A methionine near the end of the target chain sat against a pair of binder leucines at one edge of this largely helical site. The target was an FrmR-family DNA-binding transcriptional regulator from Euzebya, possibly a single domain of it, and the starting design was a 66-residue minibinder. All structures and outcomes described here were computed, and none was measured.

Target sequence: MNTDRIPTEARADAIKRLRRAAGQLQAVARVLEEGGGDCVAVLRQLAAGKAAAERAGLKLLSAGLVECLTEAREDDLSTEEFEKLFMTLA

Starting binder: VIKEILEVYQRLKGLLEKKFEAEEKADKELLKEDDEDIKELIEIRKRRNKQILEDFDEYIEEVKSQ

Co-folded model of the target and the binder:
């Protein structure tokens, strides 16, 4: 299944959310590089970035599922494959 | 097609609820140590879990309104 199957608006929203999450992860990396940071504060920030990315991915999967059920194509993921991806990513 | 979408969303929501309930049971063992750092990390994950379930409720409502 190609990501072009996901509607343009949903893809744009996912890109924006993923870039925000990536910025959070880059901030964590900078703290570690600079040194002197609190380990638990780093882990909290890392966990927040991870959670944001996972939620964005689940929103994207939801949009793809709707599209596949609405306009099925031969190369689409099955409903079962979508469900496995949801449960794996969550 | 709308009925099929709702069936998949409702099944997924149920599976996620069971997964999150199992996580919360496991959390009880970690929380016995009364560690504030562990509590904060668990809270972040629980907040994500709540948001995911709220997102599914929104998906279901949007589909029903079509």
């Amino acid at each position: 299944m190609n990501t072009d199957r996901i509607p343009t608006e949903a893809r744009a929203d996912a890109i924006k959310r993923l870039r925000r999450a990536a910025g959070q992860l880059q901030a964590v990396a900078r703290v570690l590089e600079e040194g002197g940071g609190d380990c638990v504060a780093v882990l909290r920030q890392l966990a927040a970035g991870k959670a944001a990315a996972e939620r964005a991915g689940l929103k994207l999967l939801s949009a793809g599922l709707v599209e596949c059920l609405t306009e099925a194509r031969e190369d689409d993921l099955s409903t079962e494959e979508f469900e496995k991806l949801f449960m794996t990513l969550a | 097609v709308i009925k099929e979408i709702l069936e998949v969303y409702q099944r997924l929501k149920g599976l996620l609820e069971k997964k999150f309930e199992a996580e919360e049971k496991a959390d009880k063992e970690l929380l016995k140590e009364d560690d504030e750092d562990i509590k904060e990390l668990i809270e972040i994950r629980k907040r994500r879990n709540k948001q995911i379930l709220e997102d599914f409720d929104e998906y279901i409502e949007e589909v029903k309104s079509q």

Binder helix 1 ran along target L65, V66, E83 and M87, while helix 2 followed the stretch from target V40 to S62. Each step mutated the parent sequence, meaning the best design up to that point.

## Step 1: L41→E

The L41→E variant was predicted to bind about as well as the parent sequence. In helix 2, the leucine had rested against target L43 and R44, whereas the glutamate found no steady partner, even with that arginine nearby. The leucine's contacts therefore seemed dispensable, and the mutation was not kept.

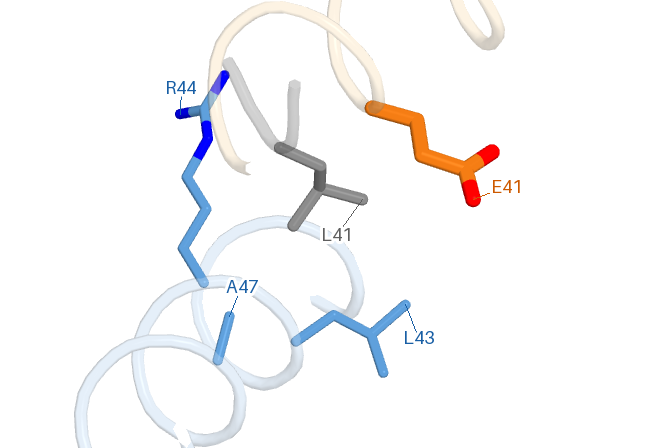
L41→E near target L43, R44 and A47, with the old side chain in gray, the new one in orange and target residues in blue. Only one of the repeated predictions is pictured each time, with dashes for its possible hydrogen bonds; the text counts only contacts that most of the models share.

## Step 2: R11→K

Taken alone, R11→K left predicted binding about where it was. Lysine preserved the salt bridge from helix 1 to target E83 and also lay against that side chain. Either positive residue appeared to serve, and R11 stayed.

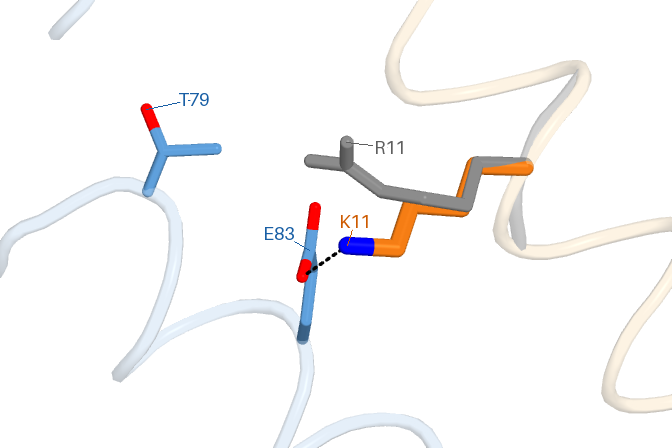
R11→K beside target T79 and E83.

## Step 3: V8→W/D55→K

With V8→W/D55→K, modelled binding dropped. Binder V8 in helix 1 had touched target L65 and T79, and D55 in helix 2 had formed salt bridges with target R55 and K59. The variant could not be placed on the target with confidence. Tryptophan may have been too bulky, or lysine may have been repelled by the basic pair, but the effects could not be separated. Both mutations were discarded.

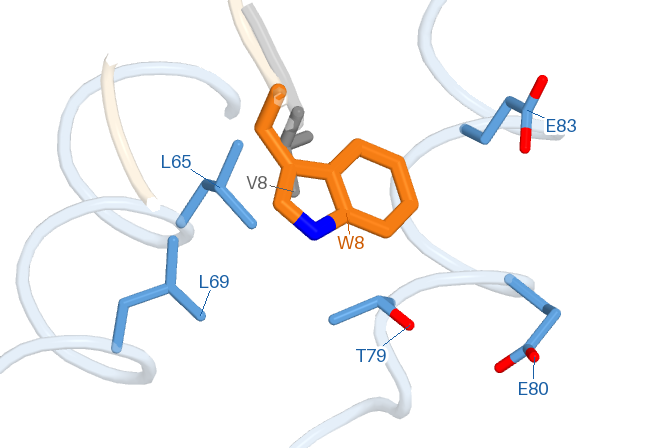
V8→W among target L65, L69, T79 and E83.

## Step 4: Q51→L

Q51→L gave what was likely a better binder than the parent sequence. Both residues at this helix 2 position lay against target R55, and leucine may have better suited the nonpolar stem of that arginine. Elsewhere, binder L12 reached target M87 and K19 gained a hydrogen bond to the backbone of target A90, although D55 lost its bridge to target K59. This variant became the parent sequence.

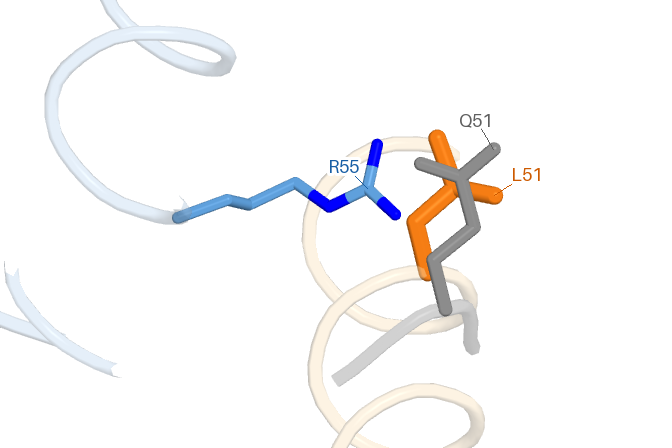
Q51→L next to target R55.

## Step 5: I44→M

Relative to the parent sequence, I44→M was expected to bind about the same. The longer, more flexible methionine maintained helix 2's contact with target R44 and extended to target A48. That added reach brought no clear benefit, so the parent sequence was unchanged.

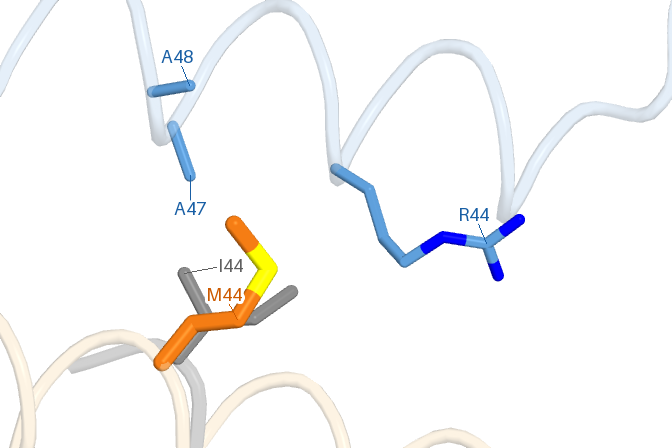
I44→M beside target R44, A47 and A48.

## Step 6: E40→Q

The E40→Q variant bound about equally in the prediction. On helix 2, a salt bridge to target R44 became a neutral hydrogen bond to the same residue. A polar partner seemed sufficient there, but the mutation was not adopted.

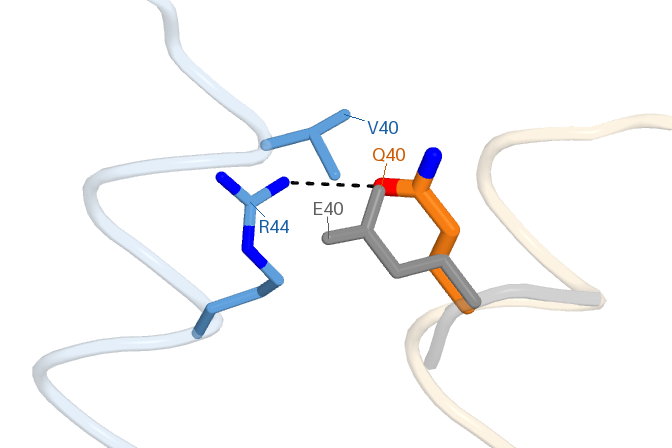
E40→Q near target V40 and R44.

## Step 7: L16→R/L41→F

Together, L16→R/L41→F were predicted to bind far less tightly than the parent sequence. Binder L16 in helix 1 had contacted target M87, and L41 had contacted target L43. No reliable arrangement emerged for the variant, which was set aside. Since position 41 had tolerated glutamate, a charge beside M87 was a natural suspect, though crowding by phenylalanine remained possible.

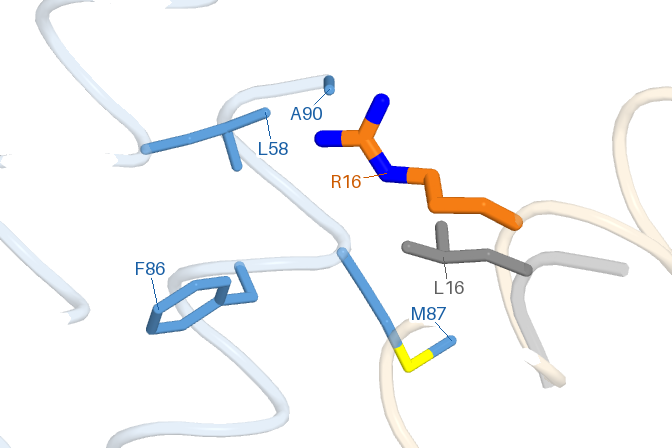
L16→R near target L58, F86, M87 and A90.

## Step 8: R48→K/Y59→L

On introducing R48→K/Y59→L, both in helix 2, computed binding fell. Binder R48 had touched target A51, formed a salt bridge with E54 and hydrogen-bonded to the backbone of A90, despite lying close to the positive K50. Lysine kept the A51 and E54 contacts but lost the backbone bond.

Binder Y59 had lain against target K59 and S62 and hydrogen-bonded to the K59 backbone, while leucine only grazed S62. Either loss could have mattered, and neither mutation was retained.

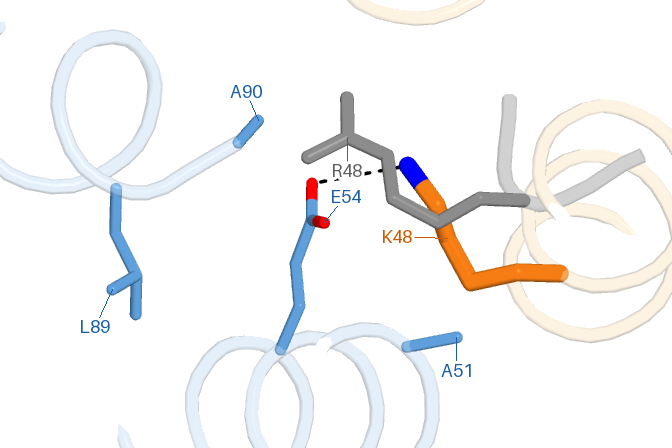
R48→K among target A51, E54, L89 and A90.

## Step 9: R48→E

R48→E made a predicted poorer binder than the parent sequence and was rejected. Glutamate still touched target A51, but the bridge to E54 and the bond to A90 were gone. Binder V1 and I5 also lost contact with target L69. This single mutation suggested that arginine's polar interactions outweighed any repulsion from target K50.

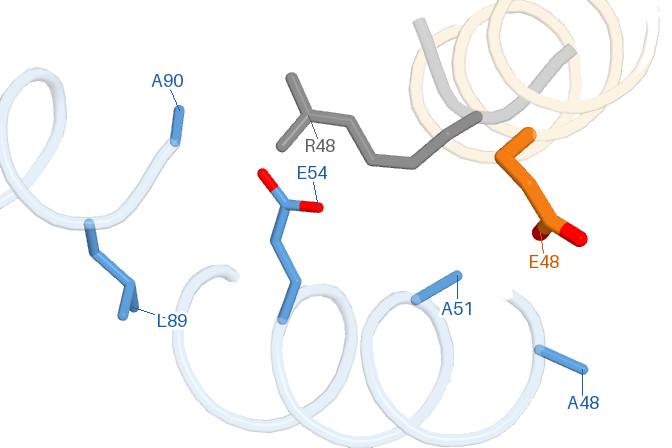
R48→E near target A51, E54 and A90.

## Step 10: L16→E/L41→Y

Relative to the parent sequence, L16→E/L41→Y was expected to bind far worse. The leucines had met target M87 and L43, respectively, and without them the binder's placement was too uncertain to assign contacts. As in step 7, a charge at 16 came with an aromatic ring at 41, so the cause remained ambiguous. Both leucines stayed.

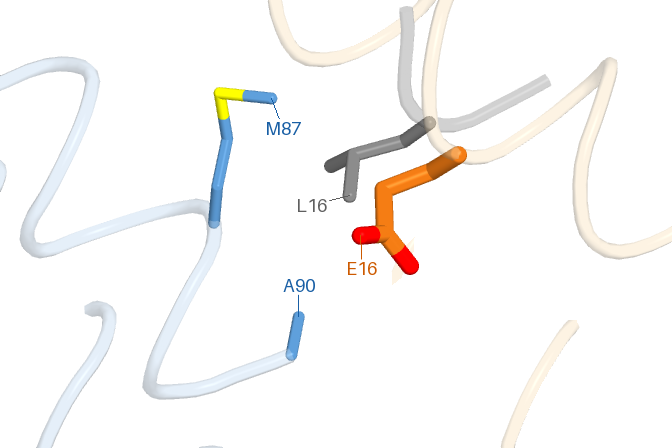
L16→E beside target M87 and A90.

## Step 11: L16→P/Y59→H

The L16→P/Y59→H variant bound far worse, according to the model, and was discarded. Proline only brushed target M87 and A90, and its inability to donate a backbone hydrogen bond may have distorted helix 1. Histidine gave up tyrosine's contacts with target K59, instead hydrogen-bonding to S62 and touching S62 and A63. Proline was a plausible cause, but it was not tested alone.

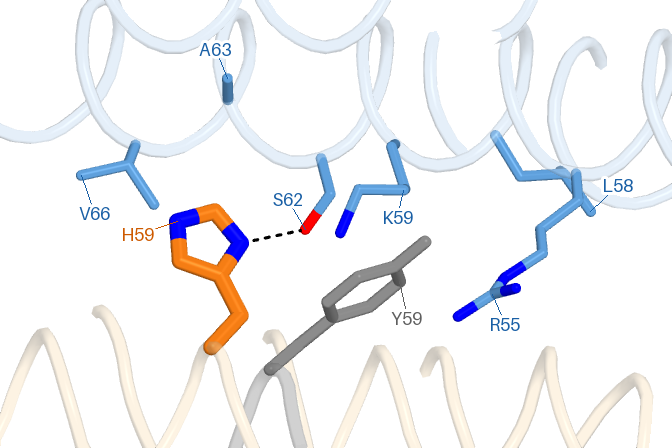
Y59→H near target L58, K59, S62 and A63.

## Step 12: E4→F/R48→M

Taken as a pair, E4→F/R48→M were predicted to hold the target far less tightly than the parent sequence. In helix 1, phenylalanine made fuller contact with target L69 than glutamate had, while binder V1 and I5 lost theirs. Methionine retained the contact with target A51 but lacked arginine's bonds to E54 and A90. That loss echoed step 9, although a cost from phenylalanine could not be excluded. Neither was carried forward.

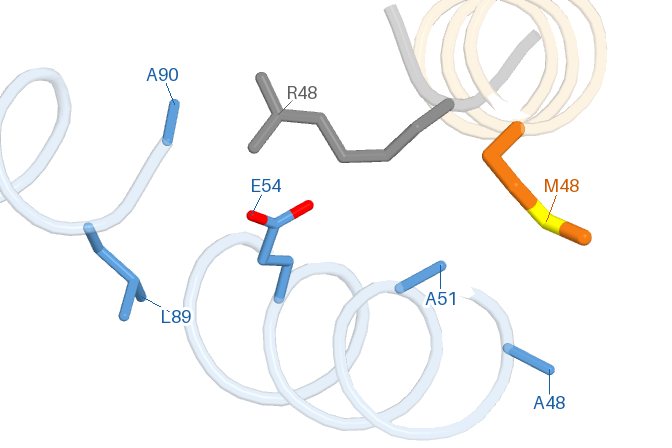
R48→M near target A51, E54 and A90.

## Step 13: I52→E

With I52→E, modelled binding dropped sharply. The isoleucine in helix 2 had made a hydrophobic contact with target L58. Glutamate lost it and sat close to the negative target E54, while binder Y9 lost its hold on target S62 and L65. Poorer packing and charge repulsion probably combined, and I52 was retained.

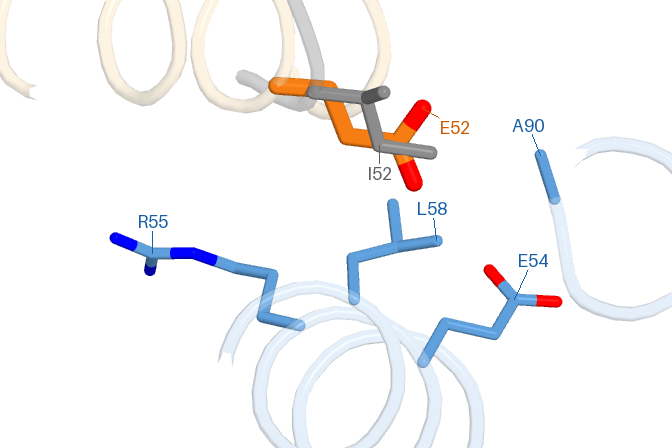
I52→E among target E54, R55 and L58.

## Step 14: Y59→W

Y59→W yielded a likely better binder than the parent sequence. Tryptophan gave up the hydrogen bond to the backbone of target K59, but stayed against K59 and S62 and also reached L58. Its broader ring may have covered this surface more fully. In helix 1, V8 gained contact with target E83 and L16 with target A90. This variant became the new parent sequence.

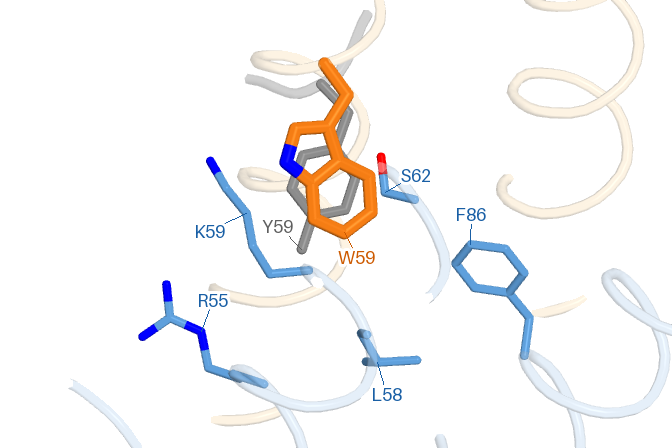
Y59→W beside target L58, K59 and S62.

## Step 15: R48→I

Relative to the parent sequence, R48→I was expected to bind far worse, and it was dropped. Isoleucine touched target A51 but could not reproduce the bonds to E54 and A90, again suggesting that nonpolar contact alone was insufficient. The contacts did not explain why this loss was larger than with glutamate, which had been tried in an earlier parent sequence.

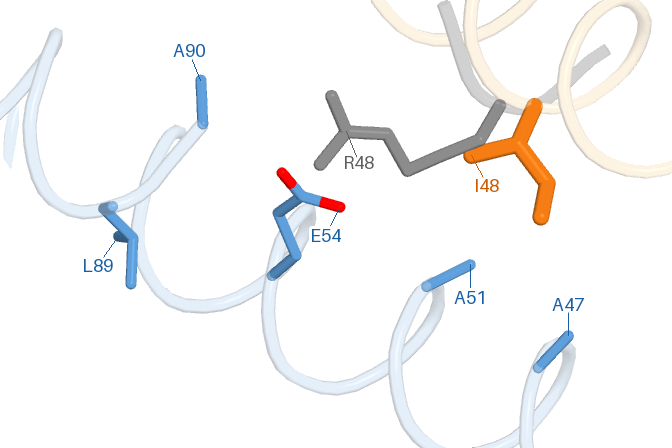
R48→I near target A51, E54 and A90.

## Step 16: E40→S/I44→M

The E40→S/I44→M variant was predicted to bind better, and both mutations were kept. Serine replaced the salt bridge to target R44 with a hydrogen bond. Methionine touched target R44, A47 and A48, where isoleucine had reached only R44. Methionine alone had been neutral in an earlier parent sequence, and serine was never tried alone, so neither could be given the credit.

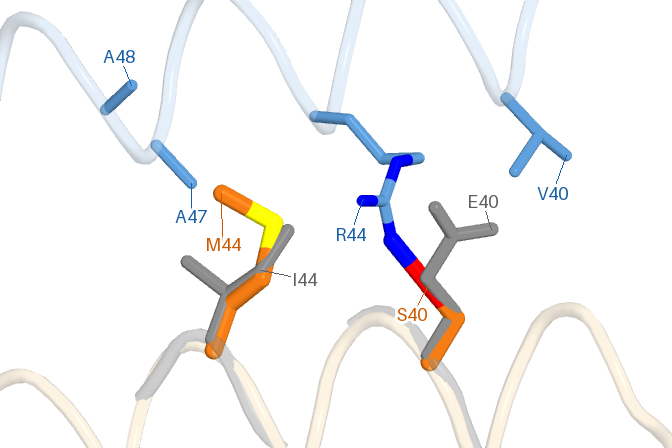
E40→S/I44→M near target V40, R44, A47 and A48.

## What the predictions favored

The best design carried E40→S/I44→M/Q51→L/Y59→W. It was predicted to bind far better than the starting design, and its interface was modelled with confidence.

Final binder: VIKEILEVYQRLKGLLEKKFEAEEKADKELLKEDDEDIKSLIEMRKRRNKLILEDFDEWIEEVKSQ

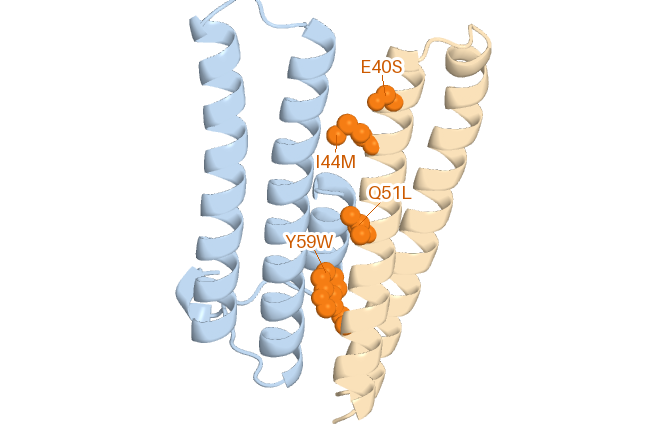
The final complex, with the target in pale blue, the binder in pale orange and side chains that differ from the start as orange spheres.

The clearest preferences lay on binder helix 2. The predictions favored arginine at 48, linking target E54 to the A90 backbone, and hydrophobic isoleucine at 52 against target L58. They also favored leucine at 51 along target R55 and tryptophan at 59 across target L58, K59 and S62. Near target R44, serine at 40 and methionine at 44 were favored as a pair, and position 40 did not need a negative charge.

On helix 1, the final model placed nonpolar I5 and V8 against the target's L65, V66 and L69 patch, Y9 in a hydrogen bond with target S62, and L12, L15 and L16 around target M87. Arginine or lysine at 11 suited target E83.

The predictions argued most directly against glutamate at 52 and against glutamate or isoleucine at 48. Charge or proline at 16, aromatic rings at 41, tryptophan at 8 and lysine at 55 also warranted caution, though each appeared only alongside another mutation.